Designing a nanobody against a Xanthomonas massiliensis DUF3304 protein

A loop phenylalanine, set among acidic residues and near a run of glycines, is the most distinctive residue of this site on the DUF3304 domain-containing protein from Xanthomonas massiliensis.

Target sequence: MVDDPDLLVKHGVTITTFNYTDHAINDVVVNGVWTGRVHVYSEGGGAGGLLVPRDRNKQYRVKVEWEVGSHYDLKTNRYQRDKPQLVHHEAIIPIKFPYPKSIHFLAVHFYPDGHVEAEFTDDFAERRVPAPEDFDLGAGSRE

Starting binder, a 113-residue nanobody: DVQLQASGGGSVQAGGSLRLSCVASQNIFRNTFSGWYRQVPGSQRERVALIHKDYTSYAGSVEGRFTISRDNAKNSIYLQMNNLKPEDSAVYYCRANGANGYWGQGTQVTVSS

Here is the predicted structure of the unmutated complex.
Amino acid sequence: MVDDPDLLVKHGVTITTFNYTDHAINDVVVNGVWTGRVHVYSEGGGAGGLLVPRDRNKQYRVKVEWEVGSHYDLKTNRYQRDKPQLVHHEAIIPIKFPYPKSIHFLAVHFYPDGHVEAEFTDDFAERRVPAPEDFDLGAGSRE
Amino acid sequence: DVQLQASGGGSVQAGGSLRLSCVASQNIFRNTFSGWYRQVPGSQRERVALIHKDYTSYAGSVEGRFTISRDNAKNSIYLQMNNLKPEDSAVYYCRANGANGYWGQGTQVTVSS
């Protein structure tokens, strides 16, 4: 049996995503693993099998790809019908170092200014940016 | 605002079963990671079970004994707890990790030897 020296966790980890923006984020892909769409001010992901390097002492990076979707209007609590020009984004970003002792998730955080951050976590990462006070969680989540 | 109401706790002898329910005032469980946590006085809350769409995961100490599920029509998540042990005694909290992070008020589970 040959161990893969680059894997940190044999089964891989589950991707979780956090959208802190006022646009839907479509078709999130992390190192080739598709995790789907994330509603504004919400969480997404759930795709498993993301391979994690074995060496805990190295700074690893991930490639994140996504599409910025429709704008959400807080005054109406609905996505605008006039979709913005859809733009593909990608970034190769570092995974926050050092890593926790127990790793079950890779959390990917999308910020309003367009930057993206990634961290390994044992549990769901805490939201870093609260949703606006006038955001209605009961409104529809579809674009 | 979203409110979470947990219920179904109680006292049971070891080997017994309980089913916890958590009802949300709004349809939040569809789009967020959600789950059950437990806390023994003086300790940090620990994760027990998580659910999002078809994804589930469990703490190692409860895997094979506990089952999390979701019913979107009832705005609810559940925790079926079988083969309970004294070390499962704790206050159990439901959580939705939505826009602001929501916690239910806890429900006590007590398992006697």
């Amino acid at each position: 049996m040959v161990d893969d020296p680059d894997l940190l966790v044999k089964h891989g980890v589950t991707i979780t995503t956090f959208n802190y923006t006022d646009h839907a984020i479509n078709d999130v892909v992390v190192n080739g693993v598709w995790t789907g769409r994330v509603h504004v001010y919400s969480e997404g992901g759930g795709a498993g099998g993301l391979l994690v390097p074995r060496d805990r002492n190295k700074q690893y990076r991930v490639k994140v790809e996504w599409e910025v979707g429709s704008h959400y209007d807080l005054k109406t609590n609905r996505y605008q019908r006039d979709k913005p020009q859809l733009v593909h984004h990608e970034a190769i970003i570092p995974i926050k170092f050092p890593y926790p002792k127990s790793i079950h998730f890779l959390a990917v955080h999308f910020y309003p200014d367009g930057h993206v951050e990634a961290e390994f976590t044992d549990d769901f990462a805490e939201r870093r940016v609260p949703a606006p006070e006038d955001f209605d969680l009961g409104a529809g989540s579809r674009e | 605002d979203v409110q979470l109401q947990a219920s179904g706790g109680g006292s049971v002898q070891a080997g017994g079963s309980l089913r916890l329910s958590c009802v949300a005032s709004q349809n939040i469980f569809r789009n967020t990671f959600s789950g059950w946590y437990r806390q023994v006085p003086g300790s940090q809350r620990e994760r027990v079970a998580l659910i999002h769409k078809d994804y589930t995961s469990y703490a190692g100490s409860v895997e094979g004994r506990f089952t999390i599920s979701r019913d979107n029509a009832k705005n609810s998540i559940y925790l079926q707890m079988n083969n309970l042990k004294p070390e499962d005694s704790a206050v159990y909290y439901c959580r939705a990790n939505g826009a602001n992070g929501y916690w239910g008020q806890g429900t006590q589970v007590t398992v006697s030897s």

Every structure and outcome here is a model's prediction, untested by experiment. Numbering is sequential along each chain and follows no antibody scheme. Substitutions are always in the binder, and each variant is made from, and compared with, the best design so far, called the reference.

1. N100G/G101S alters CDR3 of the starting design, which has no reliable placement on the target and so no contacts to assign to Asn100 or Gly101. Introducing the pair is predicted to raise binding, and this variant becomes the reference. Ser101 hydrogen-bonds to target Glu126, while Gly100 grazes target Glu126 and Arg127. The new hydroxyl may anchor the loop, or the relocated glycine may help it turn.

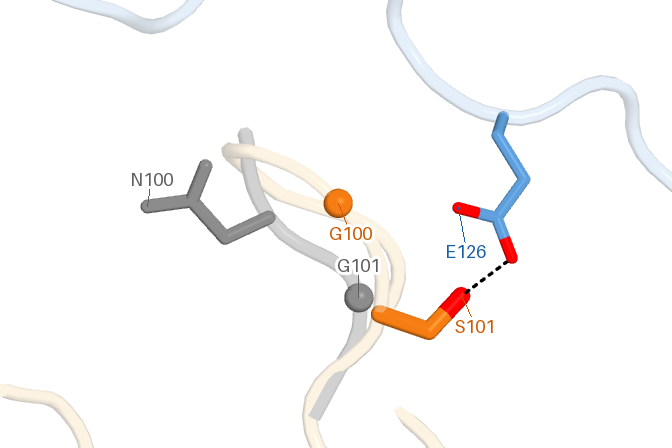
N100G/G101S beside target Glu126, with old side chains in gray, new ones in orange and target residues in blue. Each close-up shows one of several predicted models, with close polar atoms joined by dashes; some don't hold up in repeat predictions, and the text doesn't count them.

2. F33H/R95Q replaces CDR1 Phe33, which lies against target Thr16, Glu43, Gly44 and Phe124 and hydrogen-bonds through its backbone to Glu43, and CDR3 Arg95, which forms salt bridges with target Asp123 and Glu126. In this variant, predicted recognition is far poorer. No dependable pose emerges, plausibly because glutamine cannot balance the acidic loop's charge, though histidine may contribute.

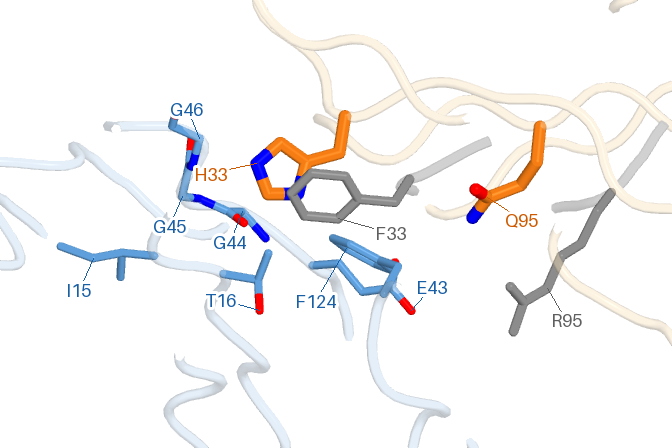
F33H/R95Q near target Thr16, Glu43, Gly44 and Phe124.

3. F33L/R95P/G100L changes the same ring and salt-bridging arginine, plus Gly100 at the edge of target Glu126 and Arg127. With these substitutions, the binder is expected to rank below the reference. Its placement is uncertain. Proline removes a charge and restricts the backbone, so CDR3 may lose both attraction and shape.

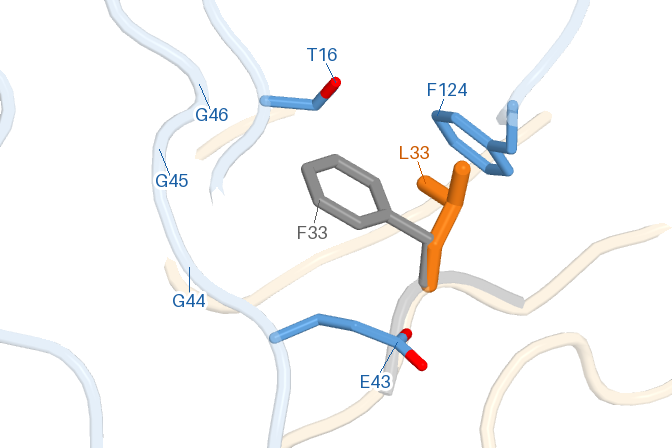
F33L near target Thr16, Glu43, Gly44 and Phe124.

4. F33L/L50V/S101Q involves Phe33 and CDR2 Leu50, which both touch target Phe124, and Ser101, the partner of target Glu126. Leu50 also meets target Phe105. Introducing the set is predicted to lower binding sharply. The model finds no convincing complex, perhaps because the smaller side chains at 33 and 50 leave the target's rings poorly covered.

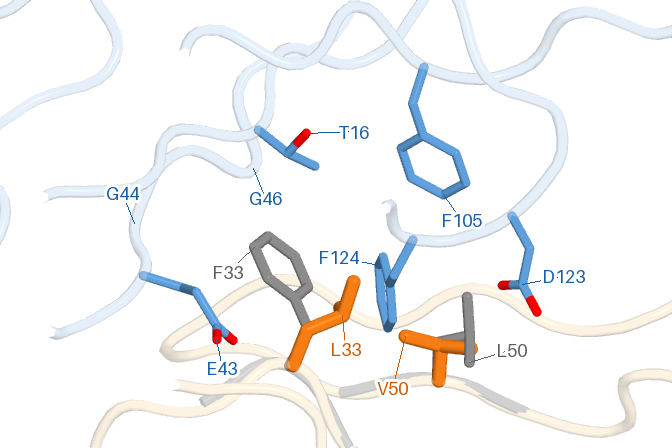
F33L/L50V with target Thr16, Glu43, Phe105 and Phe124.

5. S34Y/S101H puts rings in place of CDR1 Ser34, which only brushes target Phe124, and Ser101, bonded to target Glu126. Modelled recognition of the target is much poorer. The binder has no clear position, and crowding at either former serine is a possible cause.

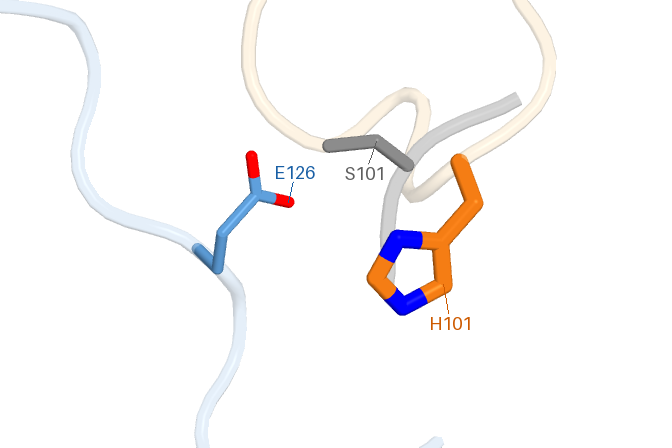
S101H beside target Glu126.

6. H52K/S101R changes Ser101 again, along with CDR2 His52, which hydrogen-bonds to the backbone of target Glu43 and rests on target Gly44. With this pair, the binder is predicted to rank far below the reference. No trustworthy pose results. Nearby acids apparently do not guarantee a benefit from positive charge, since long side chains must also fit.

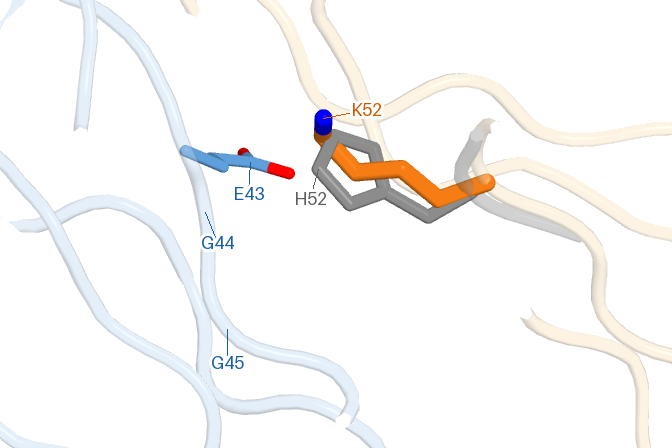
H52K beside target Glu43, Gly44 and Gly45.

7. I28M/Y55R replaces CDR1 Ile28, in faint contact with target Leu137, and CDR2 Tyr55, which covers target Thr14, Gly46 and Phe105. Introducing both is expected to lower binding. The new contacts cannot be assigned, but a flexible, charged arginine may suit this largely nonpolar patch less than a flat ring does.

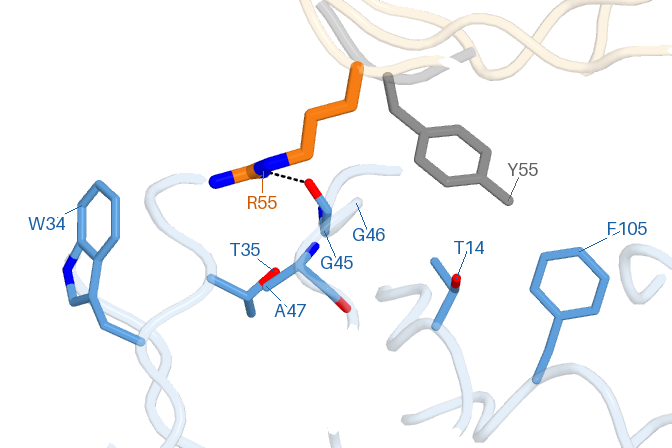
Y55R among target Thr14, Trp34, Gly46 and Phe105.

8. I28P/Y55W/N97H revisits those positions and adds CDR3 Asn97, which touches target Glu43 and hydrogen-bonds to the backbone of target Ala125. In this variant, computed recognition is poorer. The pose is unresolved. Tryptophan may be too large, proline may bend CDR1, or histidine may miss the backbone bond.

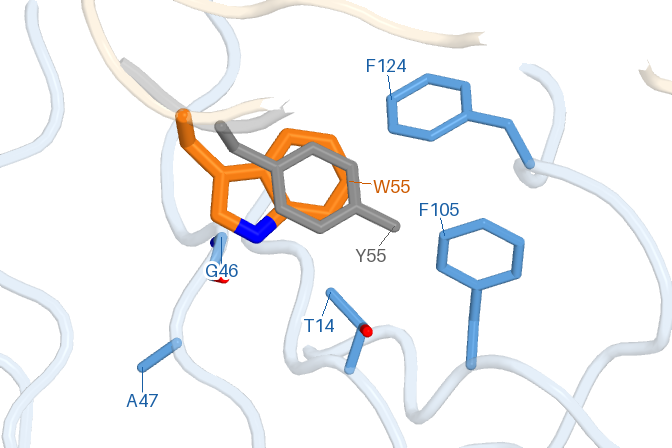
Y55W with target Thr14, Gly46, Phe105 and Phe124.

9. L50R/R95L exchanges chemistries between Leu50, against target Phe105 and Phe124, and Arg95, paired with target Asp123 and Glu126. With this swap, the binder is expected to fall well below the reference. It finds no reliable orientation. Net charge is unchanged, which suggests that location matters: nonpolar groups by the rings, positive charge by the acids.

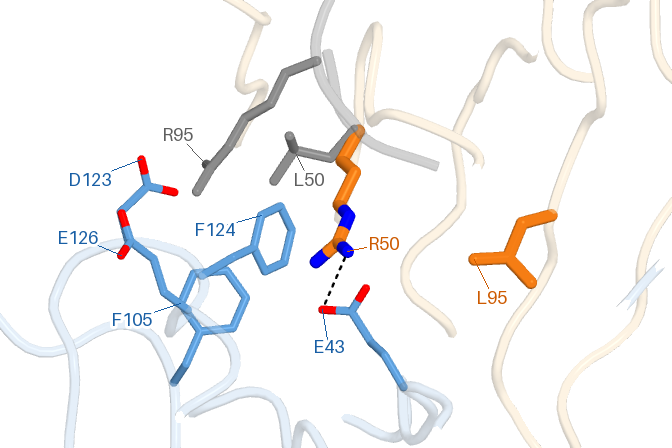
L50R/R95L with target Phe105, Asp123, Phe124 and Glu126.

10. F33N alone puts a small amide in place of the ring lying against target Thr16, Glu43, Gly44 and Phe124. Introducing it is predicted to lower binding. The complex becomes uncertain, suggesting that, with this reference's surrounding residues, asparagine does not make up for the lost packing.

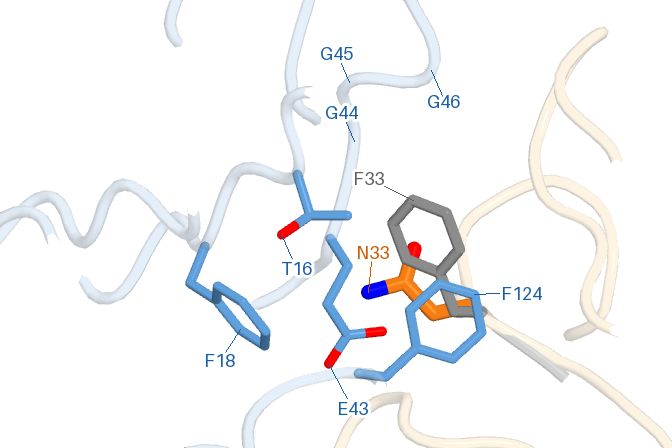
F33N near target Thr16, Phe18, Glu43, Gly44 and Phe124.

11. F33Y/R95K/N97Q makes conservative changes to the ring on target Phe124, the arginine at target Asp123 and Glu126, and the amide bonded to target Ala125. Predicted recognition is far poorer. No settled pose remains. Keeping the chemical class seems insufficient when reach and hydrogen-bond geometry change, though no single substitution can be blamed.

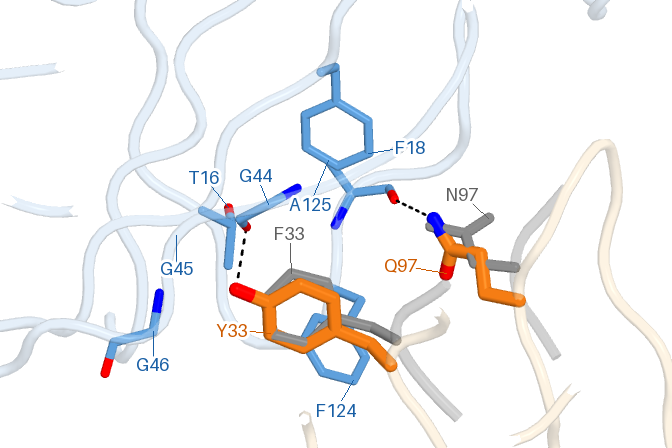
F33Y/N97Q near target Thr16, Phe18, Phe124 and Ala125.

12. N31L/T32S alters CDR1, where Asn31 hydrogen-bonds to the backbone of target Leu137 and Ala139, and Thr32 skims target Glu43. With these substitutions, the binder is predicted to rank above the reference and replaces it. Leu31 nestles against target His39, Ser42 and Phe135, while Ser32 remains marginal. This packing may outweigh the loss of Asn31's bonds and of a backbone bond between binder Asn27 and target Gly138, although Leu31's effect is not isolated.

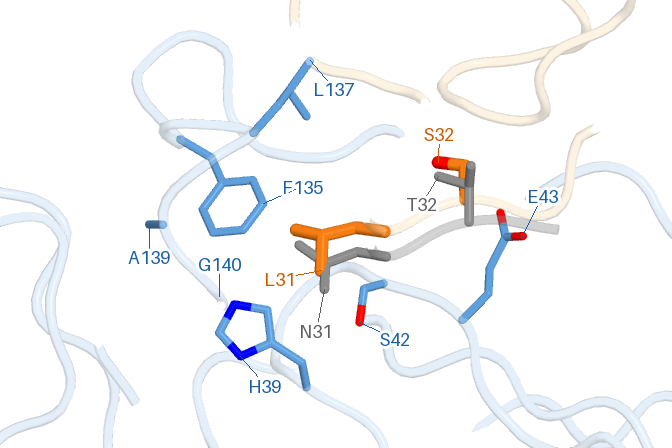
N31L/T32S with target His39, Ser42, Glu43, Phe135 and Leu137.

13. R95Y/S101N replaces Arg95, now salt-bridged to target Asp123 and lying along Phe124, and Ser101, still bonded to target Glu126. Introducing the pair is expected to lower binding greatly. The model cannot place this binder with confidence. Tyrosine could pack against a ring but cannot supply the salt bridge, a likely part of the loss.

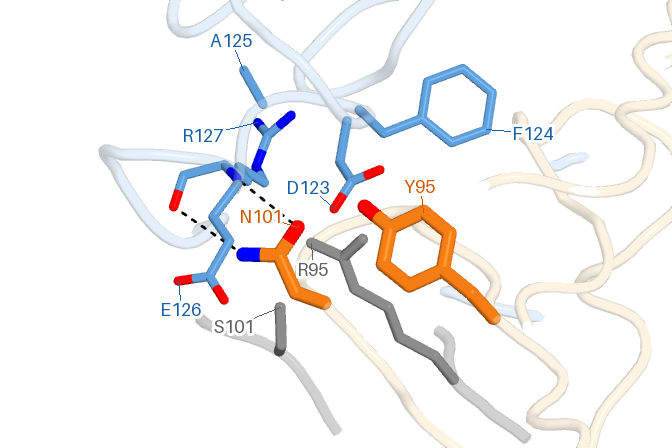
R95Y/S101N beside target Asp123, Phe124 and Glu126.

14. H52L removes the imidazole that bonds to the backbone of target Glu43 and rests on Gly44. In this variant, modelled recognition is better, and the substitution is kept. Leu52 packs against both target residues without the hydrogen bond. Glycine leaves the target's backbone accessible, and nonpolar cover there seems worth more than the polar contact.

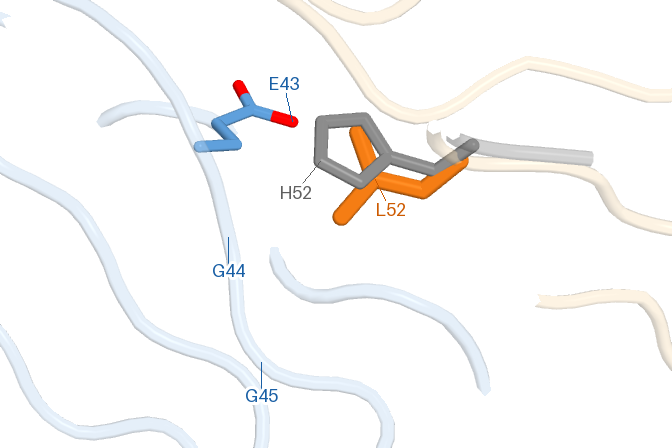
H52L beside target Glu43, Gly44 and Gly45.

15. F33L/S34R changes Phe33, now against target Thr16, Phe18, Glu43 and Phe124, and Ser34, at the fringe of target Phe124. With both, the binder is predicted to rank far below the reference. In a shifted pose, Arg34 forms a salt bridge with target Glu43 and touches Phe124, while binder Arg47 and Leu52 reach target Phe105 and Phe124, respectively. However, Leu33 holds no consistent contact, and binder Leu31 loses target Ser42, Phe135 and its backbone bond to Glu43. The gains probably cannot repay this loosening of CDR1.

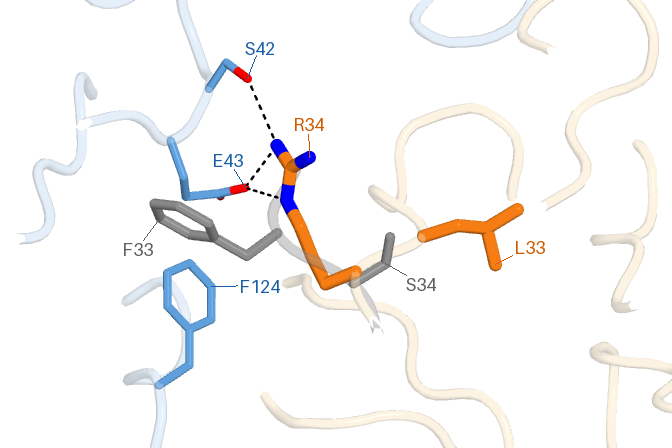
F33L/S34R with target Ser42, Glu43 and Phe124.

16. Y55F takes the hydroxyl from Tyr55, which currently contacts target Thr14, Gly46 and Phe124. Introducing it is predicted to raise binding, giving a new reference. Phe55 sits against target Thr14, Gly46 and Phe105, and binder Arg30 gains a hydrogen bond to the backbone of target Leu137. A plain ring may settle here more easily because it has no hydroxyl to strip of water.

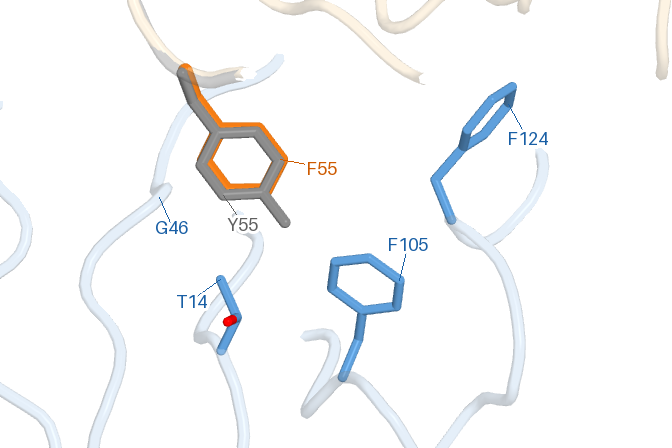
Y55F with target Thr14, Gly46, Phe105 and Phe124.

17. L31N/F33N/K53G spans CDR1 and CDR2. Leu31 touches target His39, Ser42, Phe135 and Leu137, Phe33 covers target Thr16, Phe18, Glu43 and Phe124, and Lys53 just reaches target Arg37. In this variant, predicted recognition is better, and all three substitutions are kept. The pose shifts, with Asn31 and Asn33 hydrogen-bonding to the target backbone at Tyr41 and Gly44, respectively, while retaining their backbone bonds to Glu43. Binder Arg47 gains packing against target His104 and Phe105, Leu52 moves from target Glu43 and Gly44 to Gly45, and Phe55 leaves target Thr14. Since F33N alone is unfavorable in an earlier reference, its effect probably depends on its neighbors. Removing a lysine near target Arg37 may also ease repulsion and permit the shift.

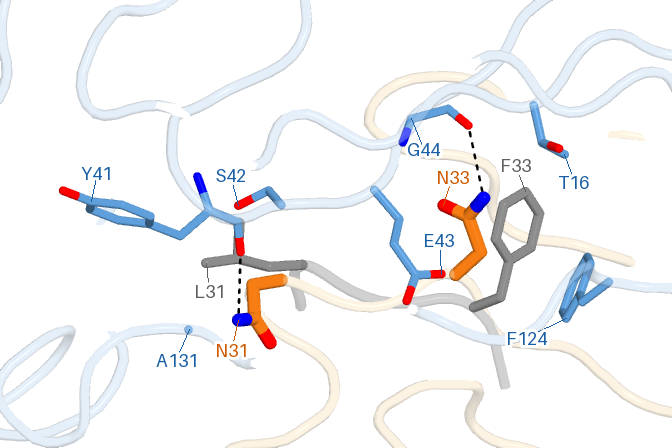
L31N/F33N with target Tyr41, Ser42, Glu43, Gly44 and Phe124.

Variant 17 is the best design overall, with a confidently modelled interface and a predicted rank far above the start. It carries T32S/F33N/H52L/K53G/Y55F/N100G/G101S, position 31 having returned to asparagine.

Final sequence: DVQLQASGGGSVQAGGSLRLSCVASQNIFRNSNSGWYRQVPGSQRERVALILGDFTSYAGSVEGRFTISRDNAKNSIYLQMNNLKPEDSAVYYCRANGAGSYWGQGTQVTVSS

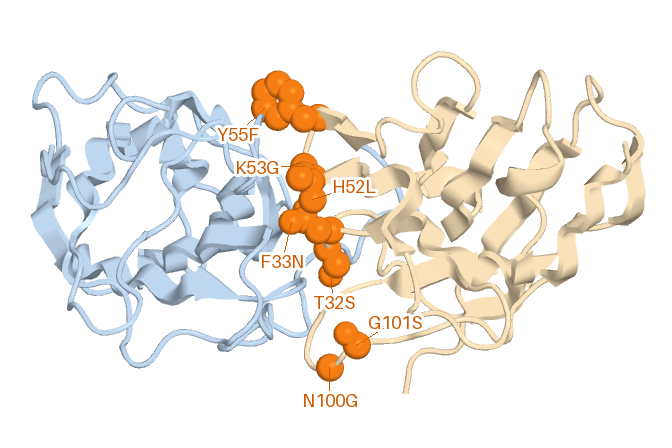
The whole final complex, with the target in pale blue, the binder in pale orange and side chains that differ from the start as orange spheres.

The predictions favor a binder that surrounds target Phe124 and complements the acid beside it. Binder Leu50 and Leu52 supply nonpolar packing against the ring. Arg95 and framework Arg47 form salt bridges with target Asp123, which also accepts a hydrogen bond from framework Tyr37. The short amide of binder Asn97 links target Glu43 and the Ala125 backbone.

Along target Tyr41 to Gly46, the predictions favor backbone hydrogen bonds from binder positions 31 and 33 and a plain aromatic ring at 55. Asparagines serve at 31 and 33 in the final pose, with Gly53, whereas leucine and phenylalanine serve in the earlier one. At the edge, binder Arg30 pairs with target Asp136.

The predictions disfavor every variant that replaces Arg95, Leu50 or Asn97, enlarges Ser34 or Ser101, or puts positive charge at 52 or 55, though all these changes come with other substitutions. They also argue against gaining a salt bridge at the cost of CDR1's hold on the target strand.